# Designing a nanobody against a bacterial CULT domain-containing protein

The target, a bacterial CULT domain-containing protein: MVYRIEVAGAHRHTFANPHGLVFQIGCFSEATGCRGTGPASDDFTWFSGYEWQVGVCARCGIHLGWRFISHRTSFFGLIVDRLRDTSLHPSQQP

The starting nanobody, numbered sequentially: QVQLQESGGGLVQPGGSLRLSCAASGTIYGLYYMGWYRQAPGKERELVASILSSGYKEYAESVEGRFTISRDNVKNTLYLQMNSLKPEDTAMYYCRDLFTGSWGQGTQVTVSS

A model of the two together, with the target as the first chain:
């Protein structure tokens, strides 16, 4: 179960990481099956006032995006393509 | 494109140790998020251990305290040190780049007396 939210004026954002990889993310207040893992950091954060930690599939471990955490609240920024493709990829493995 | 090659599998007695290696090539961002999986006959592949670029590690409950994941960023190599091995650890072990989803070819570990 996911609950869409807007953060910084939009639900969807396009960002680049420090290595130049570009991600389209959607923002969600809740995302069943996703969890944050590892330490939180504010390094190169895309959302002012938030730290981030890696967001992964709770069942399979694959990288899905990031969990963003502030003093008051948290949300998930999830890579849109990885949400859409999850159910199709296991049946199409080489 | 990331290419992954496992080695170090073999036959070992219960209580023994093995160290698996996974050589990675073709990555421009290094070993960002890596894991070891295993698949026993008739079972699904399961995540055994993972490591983030920060050094943060997670383990399946069944191997916690016995297995250690680590990496060498100079050699672009992922390791799994397996101690106190049990017959139920018998499986094909796979290295995976959890950022891209890429799989290695696998290396067999057999624990038998």
């Amino acid at each position: 179960m996911v609950y869409r939210i807007e953060v910084a004026g939009a639900h969807r954002h396009t960002f680049a990481n420090p290595h130049g990889l570009v991600f389209q993310i959607g923002c969600f207040s809740e995302a069943t099956g996703c969890r944050g893992t590892g330490p939180a950091s504010d390094d190169f954060t895309w959302f002012s006032g938030y730290e981030w930690q890696v967001g992964v599939c709770a069942r399979c471990g694959i990288h899905l995006g990031w969990r963003f955490i502030s003093h008051r609240t948290s949300f998930f920024g999830l890579i849109v393509d990885r949400l859409r493709d999850t159910s199709l990829h296991p049946s199409q493995q080489p | 494109q990331v290419q992954l090659q496992e080695s170090g599998g073999g036959l070992v007695q219960p209580g023994g140790s093995l160290r698996l290696s996974c050589a990675a090539s073709g990555t421009i961002y290094g070993l960002y998020y890596m894991g070891w999986y295993r698949q026993a006959p008739g079972k699904e592949r399961e995540l055994v251990a993972s490591i983030l670029s920060s050094g943060y590690k997670e383990y399946a409950e069944s191997v916690e305290g016995r297995f250690t994941i680590s990496r060498d960023n100079v050699k672009n190599t992922l390791y799994l040190q397996m101690n106190s091995l049990k017959p139920e650890d018998t499986a094909m072990y796979y290295c995976r780049d959890l950022f891209t989803g890429s799989w290695g070819q696998g290396t067999q570990v057999t624990v038998s007396s």

The structures and binding effects described here may be plausible, but all are computed rather than measured.

## 1. Position 52

The binder's Leu52, in CDR2, rests against target Thr37 and Val54. What happens if we change leucine 52 to isoleucine?

The substitution is predicted to be very harmful, and no reliable binding arrangement emerges. Branching next to the backbone may fit poorly here.

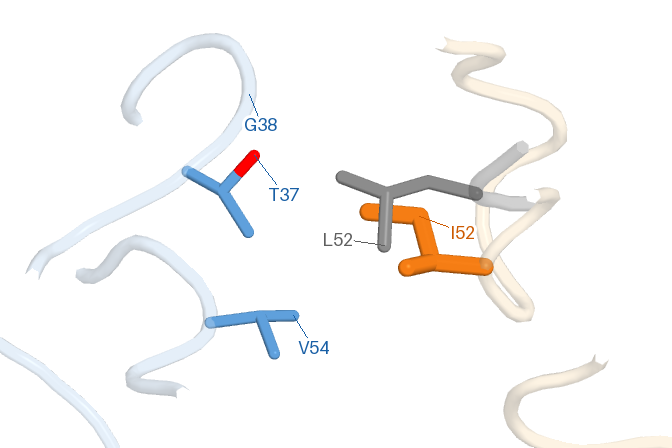
Leucine 52 (gray) to isoleucine (orange), with target Thr37, Gly38 and Val54 in blue. Dashes in these pictures mark polar contacts in a single prediction; only those that persist from model to model count as bonds in the text.

## 2. Position 58

The binder's Glu58 forms a salt bridge with target Arg35 and a hydrogen bond with Thr37. How does glutamate 58 to tyrosine fare?

It badly underperforms in silico, with no dependable placement on the target. Losing the charge pairing is a likely cause.

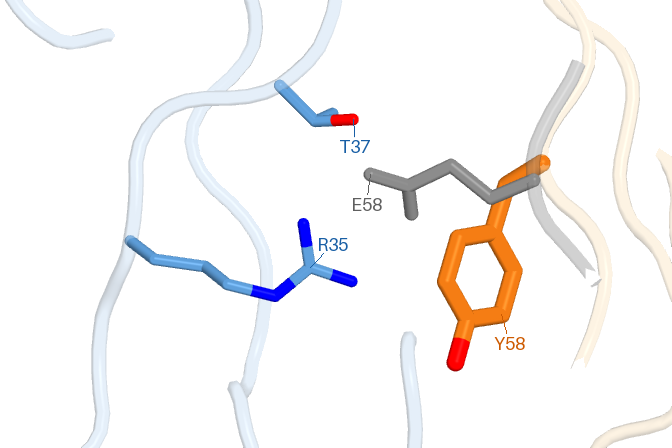
Glutamate 58 to tyrosine, beside target Arg35 and Thr37.

## 3. Position 101

In CDR3, Gly101 only grazes target Ile62. What does glycine 101 to valine do?

The change is predicted to be harmful and leaves the complex uncertain. Valine's branched shape may restrict the loop.

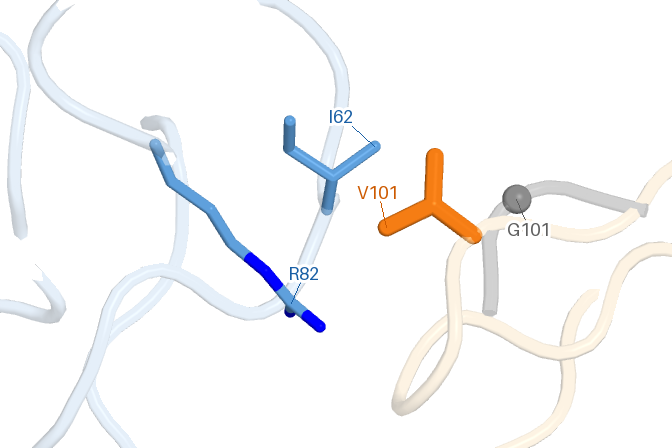
Glycine 101 to valine, near target Ile62 and Arg82.

## 4. Positions 56, 96 and 101

What if we combine tyrosine 56 to phenylalanine, arginine 96 to alanine and glycine 101 to leucine? The binder's Tyr56 lies on target Gly38 and Pro39, while Arg96 and Gly101 brush target Ile62.

The trio outperforms the starting design in silico and becomes the incumbent, the design we build on. Phe56 keeps tyrosine's contacts, Ala96 makes no lasting contact, and Leu101 reaches target Ile62, Arg82 and Leu88. Leucine, longer than valine and branched farther out, may add useful packing, but no single substitution can take the credit.

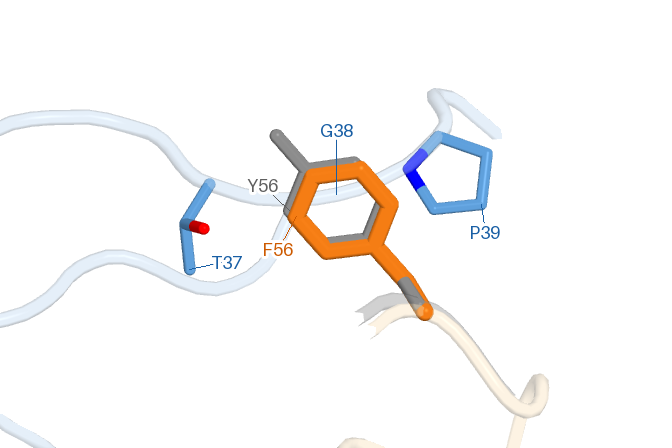
Tyrosine 56 to phenylalanine, with target Thr37, Gly38 and Pro39.

## 5. Position 58

The binder's Glu58 still pairs with target Arg35 and Thr37. What would you expect from glutamate 58 to isoleucine?

This underperforms the incumbent in silico. Isoleucine leans on Thr37 but gives up the salt bridge and hydrogen bond, which packing probably cannot replace. The binder's Leu52 and Ser54 also slip off target Thr37 and Pro39, respectively.

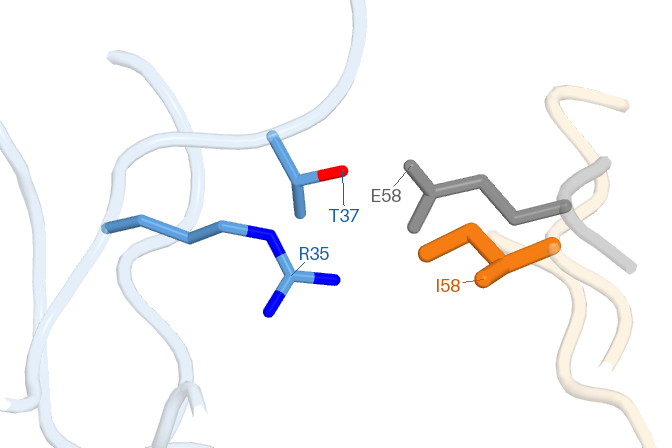
Glutamate 58 to isoleucine, beside target Arg35 and Thr37.

## 6. Position 32

In CDR1, Tyr32 touches target Val54 and hydrogen-bonds to Trp66. Where does tyrosine 32 to aspartate take us?

The substitution is predicted to be advantageous and joins the incumbent. Asp32 hydrogen-bonds to target His19, and CDR3 resettles. The backbone of Leu98 bonds to target Arg82 instead of His63, Phe99 trades target Phe23 for Val54, and Thr100 meets target Leu21. A short acceptor may suit the histidine while freeing room for Phe99.

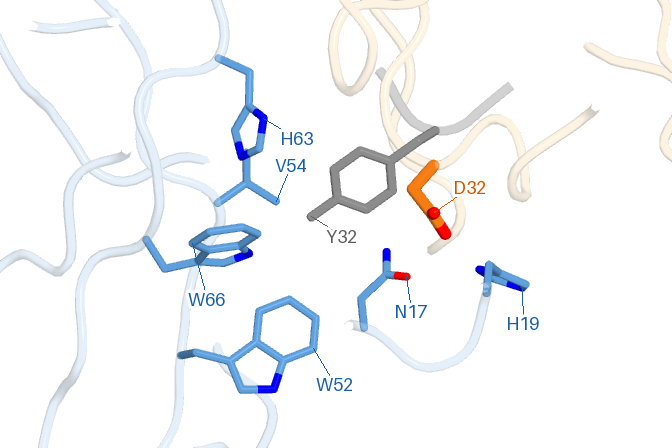
Tyrosine 32 to aspartate, with target residues including His19, Val54 and Trp66.

## 7. Position 100

With the binder's Thr100 now against target Leu21, what comes of threonine 100 to isoleucine?

The predicted effect is damaging. Ile100 leaves Leu21 and merely skims target Arg82, and the previous round's new hydrogen bonds disappear. The larger side chain seems to undo that rearrangement.

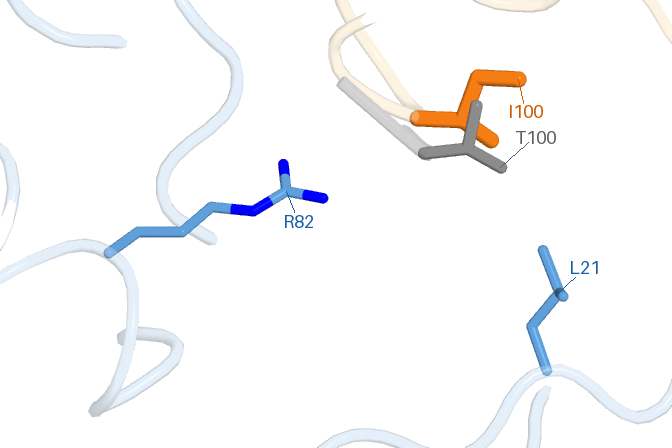
Threonine 100 to isoleucine, near target Leu21 and Arg82.

## 8. Position 56

The binder's Phe56 covers target Gly38 and Pro39. How about phenylalanine 56 to leucine?

It underperforms by a wide margin in silico, yielding no trustworthy complex. Glycine and proline often stack against flat rings, and leucine's lack of one may be the problem.

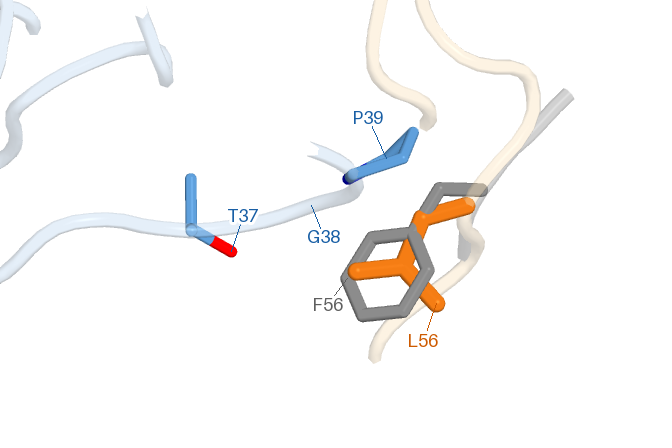
Phenylalanine 56 to leucine, overlaid on the earlier pose by target Gly38 and Pro39.

## 9. Positions 29, 32 and 58

The binder's Tyr29 contacts target Leu21, Asp32 bonds to target His19, and Glu58 engages target Arg35 and Thr37. What follows from tyrosine 29 to asparagine, aspartate 32 to asparagine and glutamate 58 to methionine?

Together they are predicted to be severely damaging, and the nanobody cannot be placed with confidence. Removing the negative charges is a plausible cause, though this round cannot separate the effects.

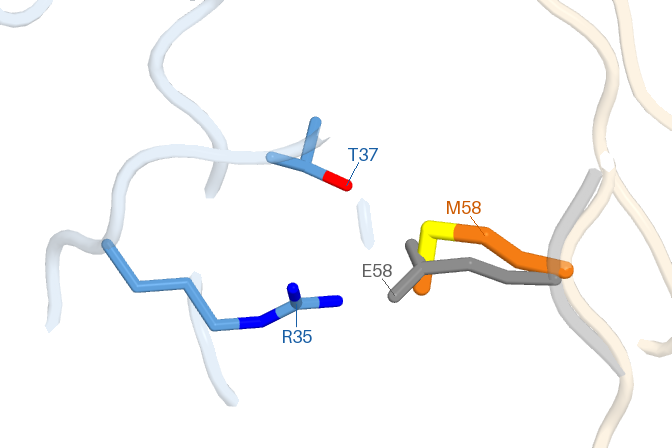
Glutamate 58 to methionine, overlaid on the earlier pose by target Arg35 and Thr37.

## 10. Position 30

The binder's Gly30 sits at the edge of target His19. What is your guess for glycine 30 to arginine?

In silico, the variant greatly underperforms. Arg30 does press against His19, but Asp32 loses its bond there, as does Leu98 with target Arg82. Arginine may be displacing a more useful partner.

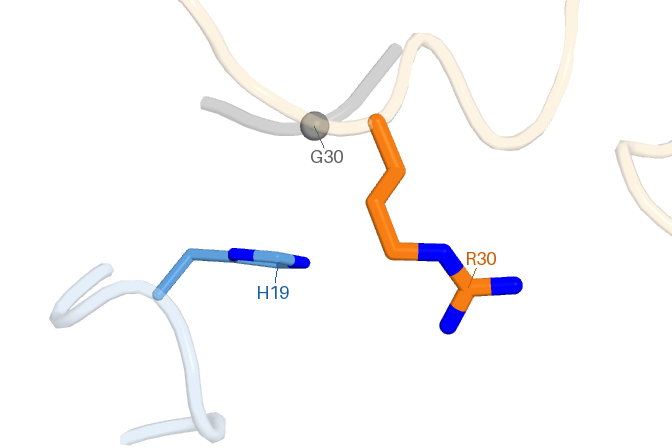
Glycine 30 to arginine, beside target His19.

## 11. Positions 52, 98 and 100

How do leucine 52 to asparagine, leucine 98 to proline and threonine 100 to alanine work together? Beforehand, Leu52 touches target Thr37 and Val54, the Leu98 backbone bonds to target Arg82, and Thr100 touches target Leu21.

The set is predicted to be highly harmful, with no clear binding mode. Lost packing or a loop constrained by proline could be responsible.

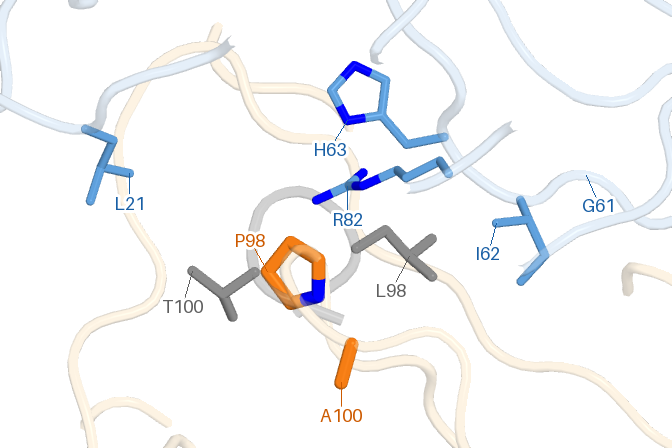
Leucine 98 to proline and threonine 100 to alanine, near target Leu21, His63 and Arg82.

## 12. Positions 29, 58 and 98

The incumbent holds target Leu21 with Tyr29, target Arg35 and Thr37 with Glu58, and target Arg82 with the Leu98 backbone. What about tyrosine 29 to phenylalanine, glutamate 58 to arginine and leucine 98 to phenylalanine?

This combination underperforms sharply in silico and gives no convincing complex. Repulsion between Arg58 and target Arg35 is a natural suspect, although untested alone.

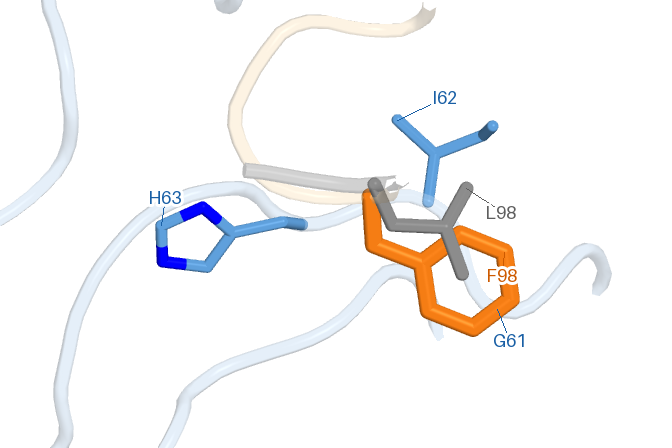
Leucine 98 to phenylalanine, overlaid on the earlier pose by target Gly61, Ile62 and His63.

## 13. Position 29

What does tyrosine 29 to asparagine do by itself, given that the ring lies on target Leu21?

It is predicted to be harmless, about level with the incumbent, which stays. Asn29 still touches Leu21, so the ring appears dispensable. Round 9's loss probably comes from its other substitutions or their combination.

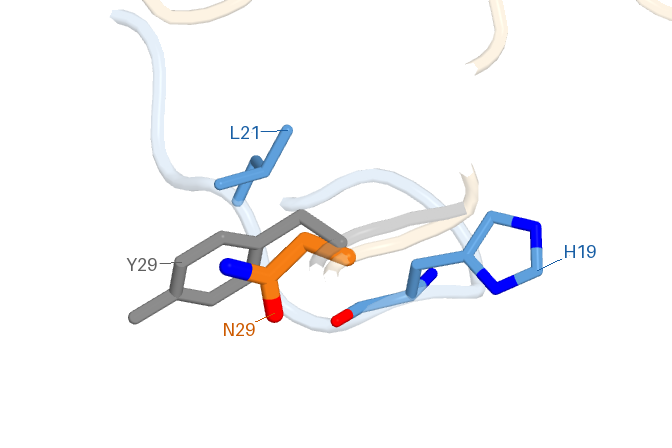
Tyrosine 29 to asparagine, with target His19 and Leu21.

## 14. Positions 32, 54 and 101

The binder's Asp32 bonds to target His19, Ser54 meets target Pro39, and Leu101 lies against target Ile62 and Arg82. What results from aspartate 32 to tyrosine, serine 54 to glycine and leucine 101 to glycine?

The changes are predicted to be very damaging. Tyr32 touches His19 without the hydrogen bond, and neither glycine keeps a steady contact. Reversing earlier substitutions probably contributes, but so may losing the serine.

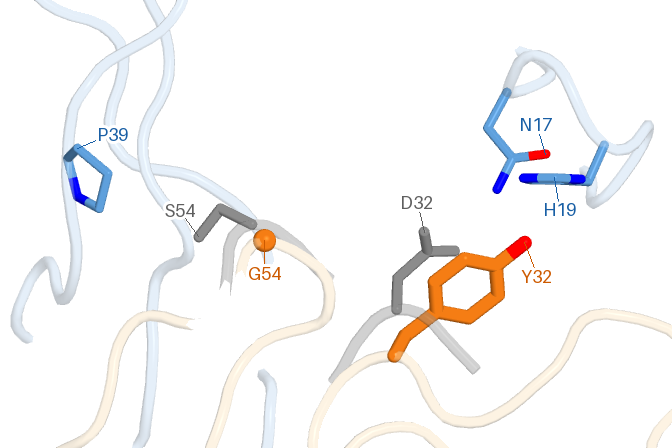
Aspartate 32 to tyrosine and serine 54 to glycine, with target Asn17, His19 and Pro39.

## 15. Position 56

Back where Phe56 sits over target Gly38 and Pro39, how does phenylalanine 56 to methionine compare?

Methionine underperforms heavily in silico, leaving the binding geometry unresolved. Taken with leucine, this suggests that the site needs a ring as well as hydrophobicity.

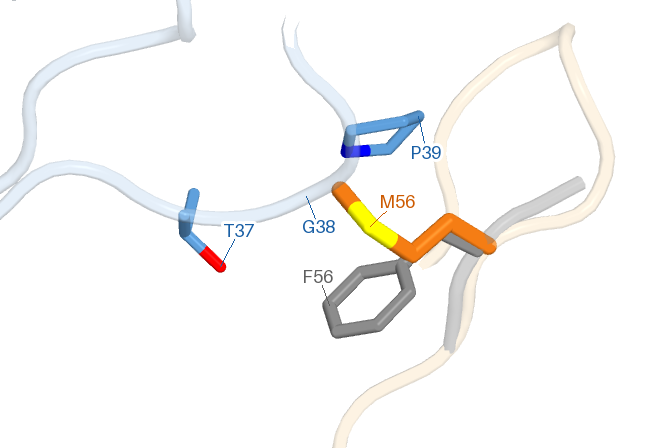
Phenylalanine 56 to methionine, overlaid on the earlier pose by target Gly38 and Pro39.

## 16. Position 33

The binder's Tyr33 nestles against target Val56 and His63 and hydrogen-bonds to the Gly61 backbone. What do you expect of tyrosine 33 to leucine?

It is predicted to be tolerated, with little overall change, and the incumbent remains. Leu33 only brushes target Val54, Val56, Gly61 and His63, and Asp32 loses its bond to target His19. Leu98 gains contact with target Ile62, but the contacts do not readily explain the tie.

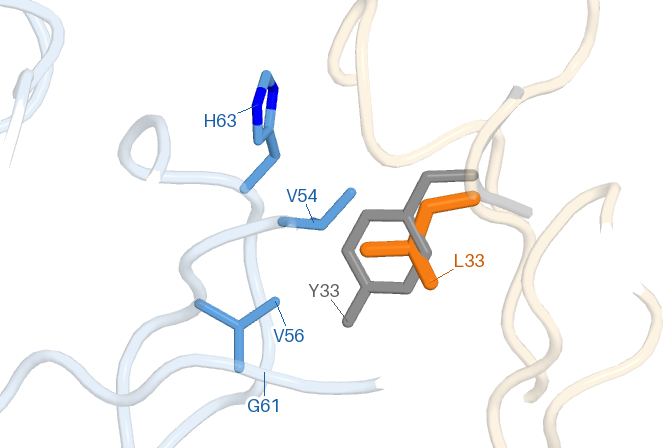
Tyrosine 33 to leucine, with target Val54, Val56, Gly61 and His63.

## What the predictions favor

The best design comes from round 6 and far outperforms the start in silico. It carries tyrosine 32 to aspartate, tyrosine 56 to phenylalanine, arginine 96 to alanine and glycine 101 to leucine, and its interface is modelled with confidence.

Its sequence: QVQLQESGGGLVQPGGSLRLSCAASGTIYGLDYMGWYRQAPGKERELVASILSSGFKEYAESVEGRFTISRDNVKNTLYLQMNSLKPEDTAMYYCADLFTLSWGQGTQVTVSS

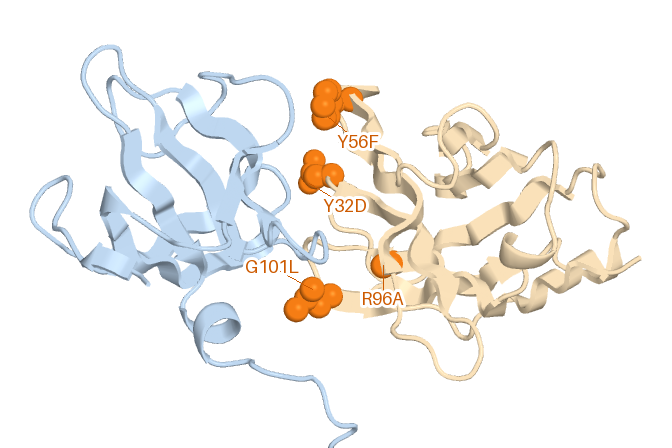
The final complex, with the target pale blue, the binder pale orange and the substituted side chains as orange spheres.

So what does this target want? In CDR2, the predictions favor leucine at 52 against target Thr37 and Val54, an aromatic ring at 56 over target Gly38 and Pro39, and glutamate at 58 facing target Arg35. In CDR1, they prefer aspartate at 32 for target His19, while positions 29 and 33 can each do without a ring. The framework's Tyr37 bonds to the backbone of target Cys60 but is never varied.

In CDR3, the favored arrangement has the backbones of Leu98 and Phe99 bonding to target Arg82, the Phe99 ring against target Leu21, Val54 and His63, and Thr100 on target Leu21. Leucine at 101 appears to suit target Ile62 and Arg82, though it is never tested alone.

The predictions argue against arginine at 30, isoleucine at 52 or 100, valine at 101, losing the ring at 56, and giving up the negative charge at 58.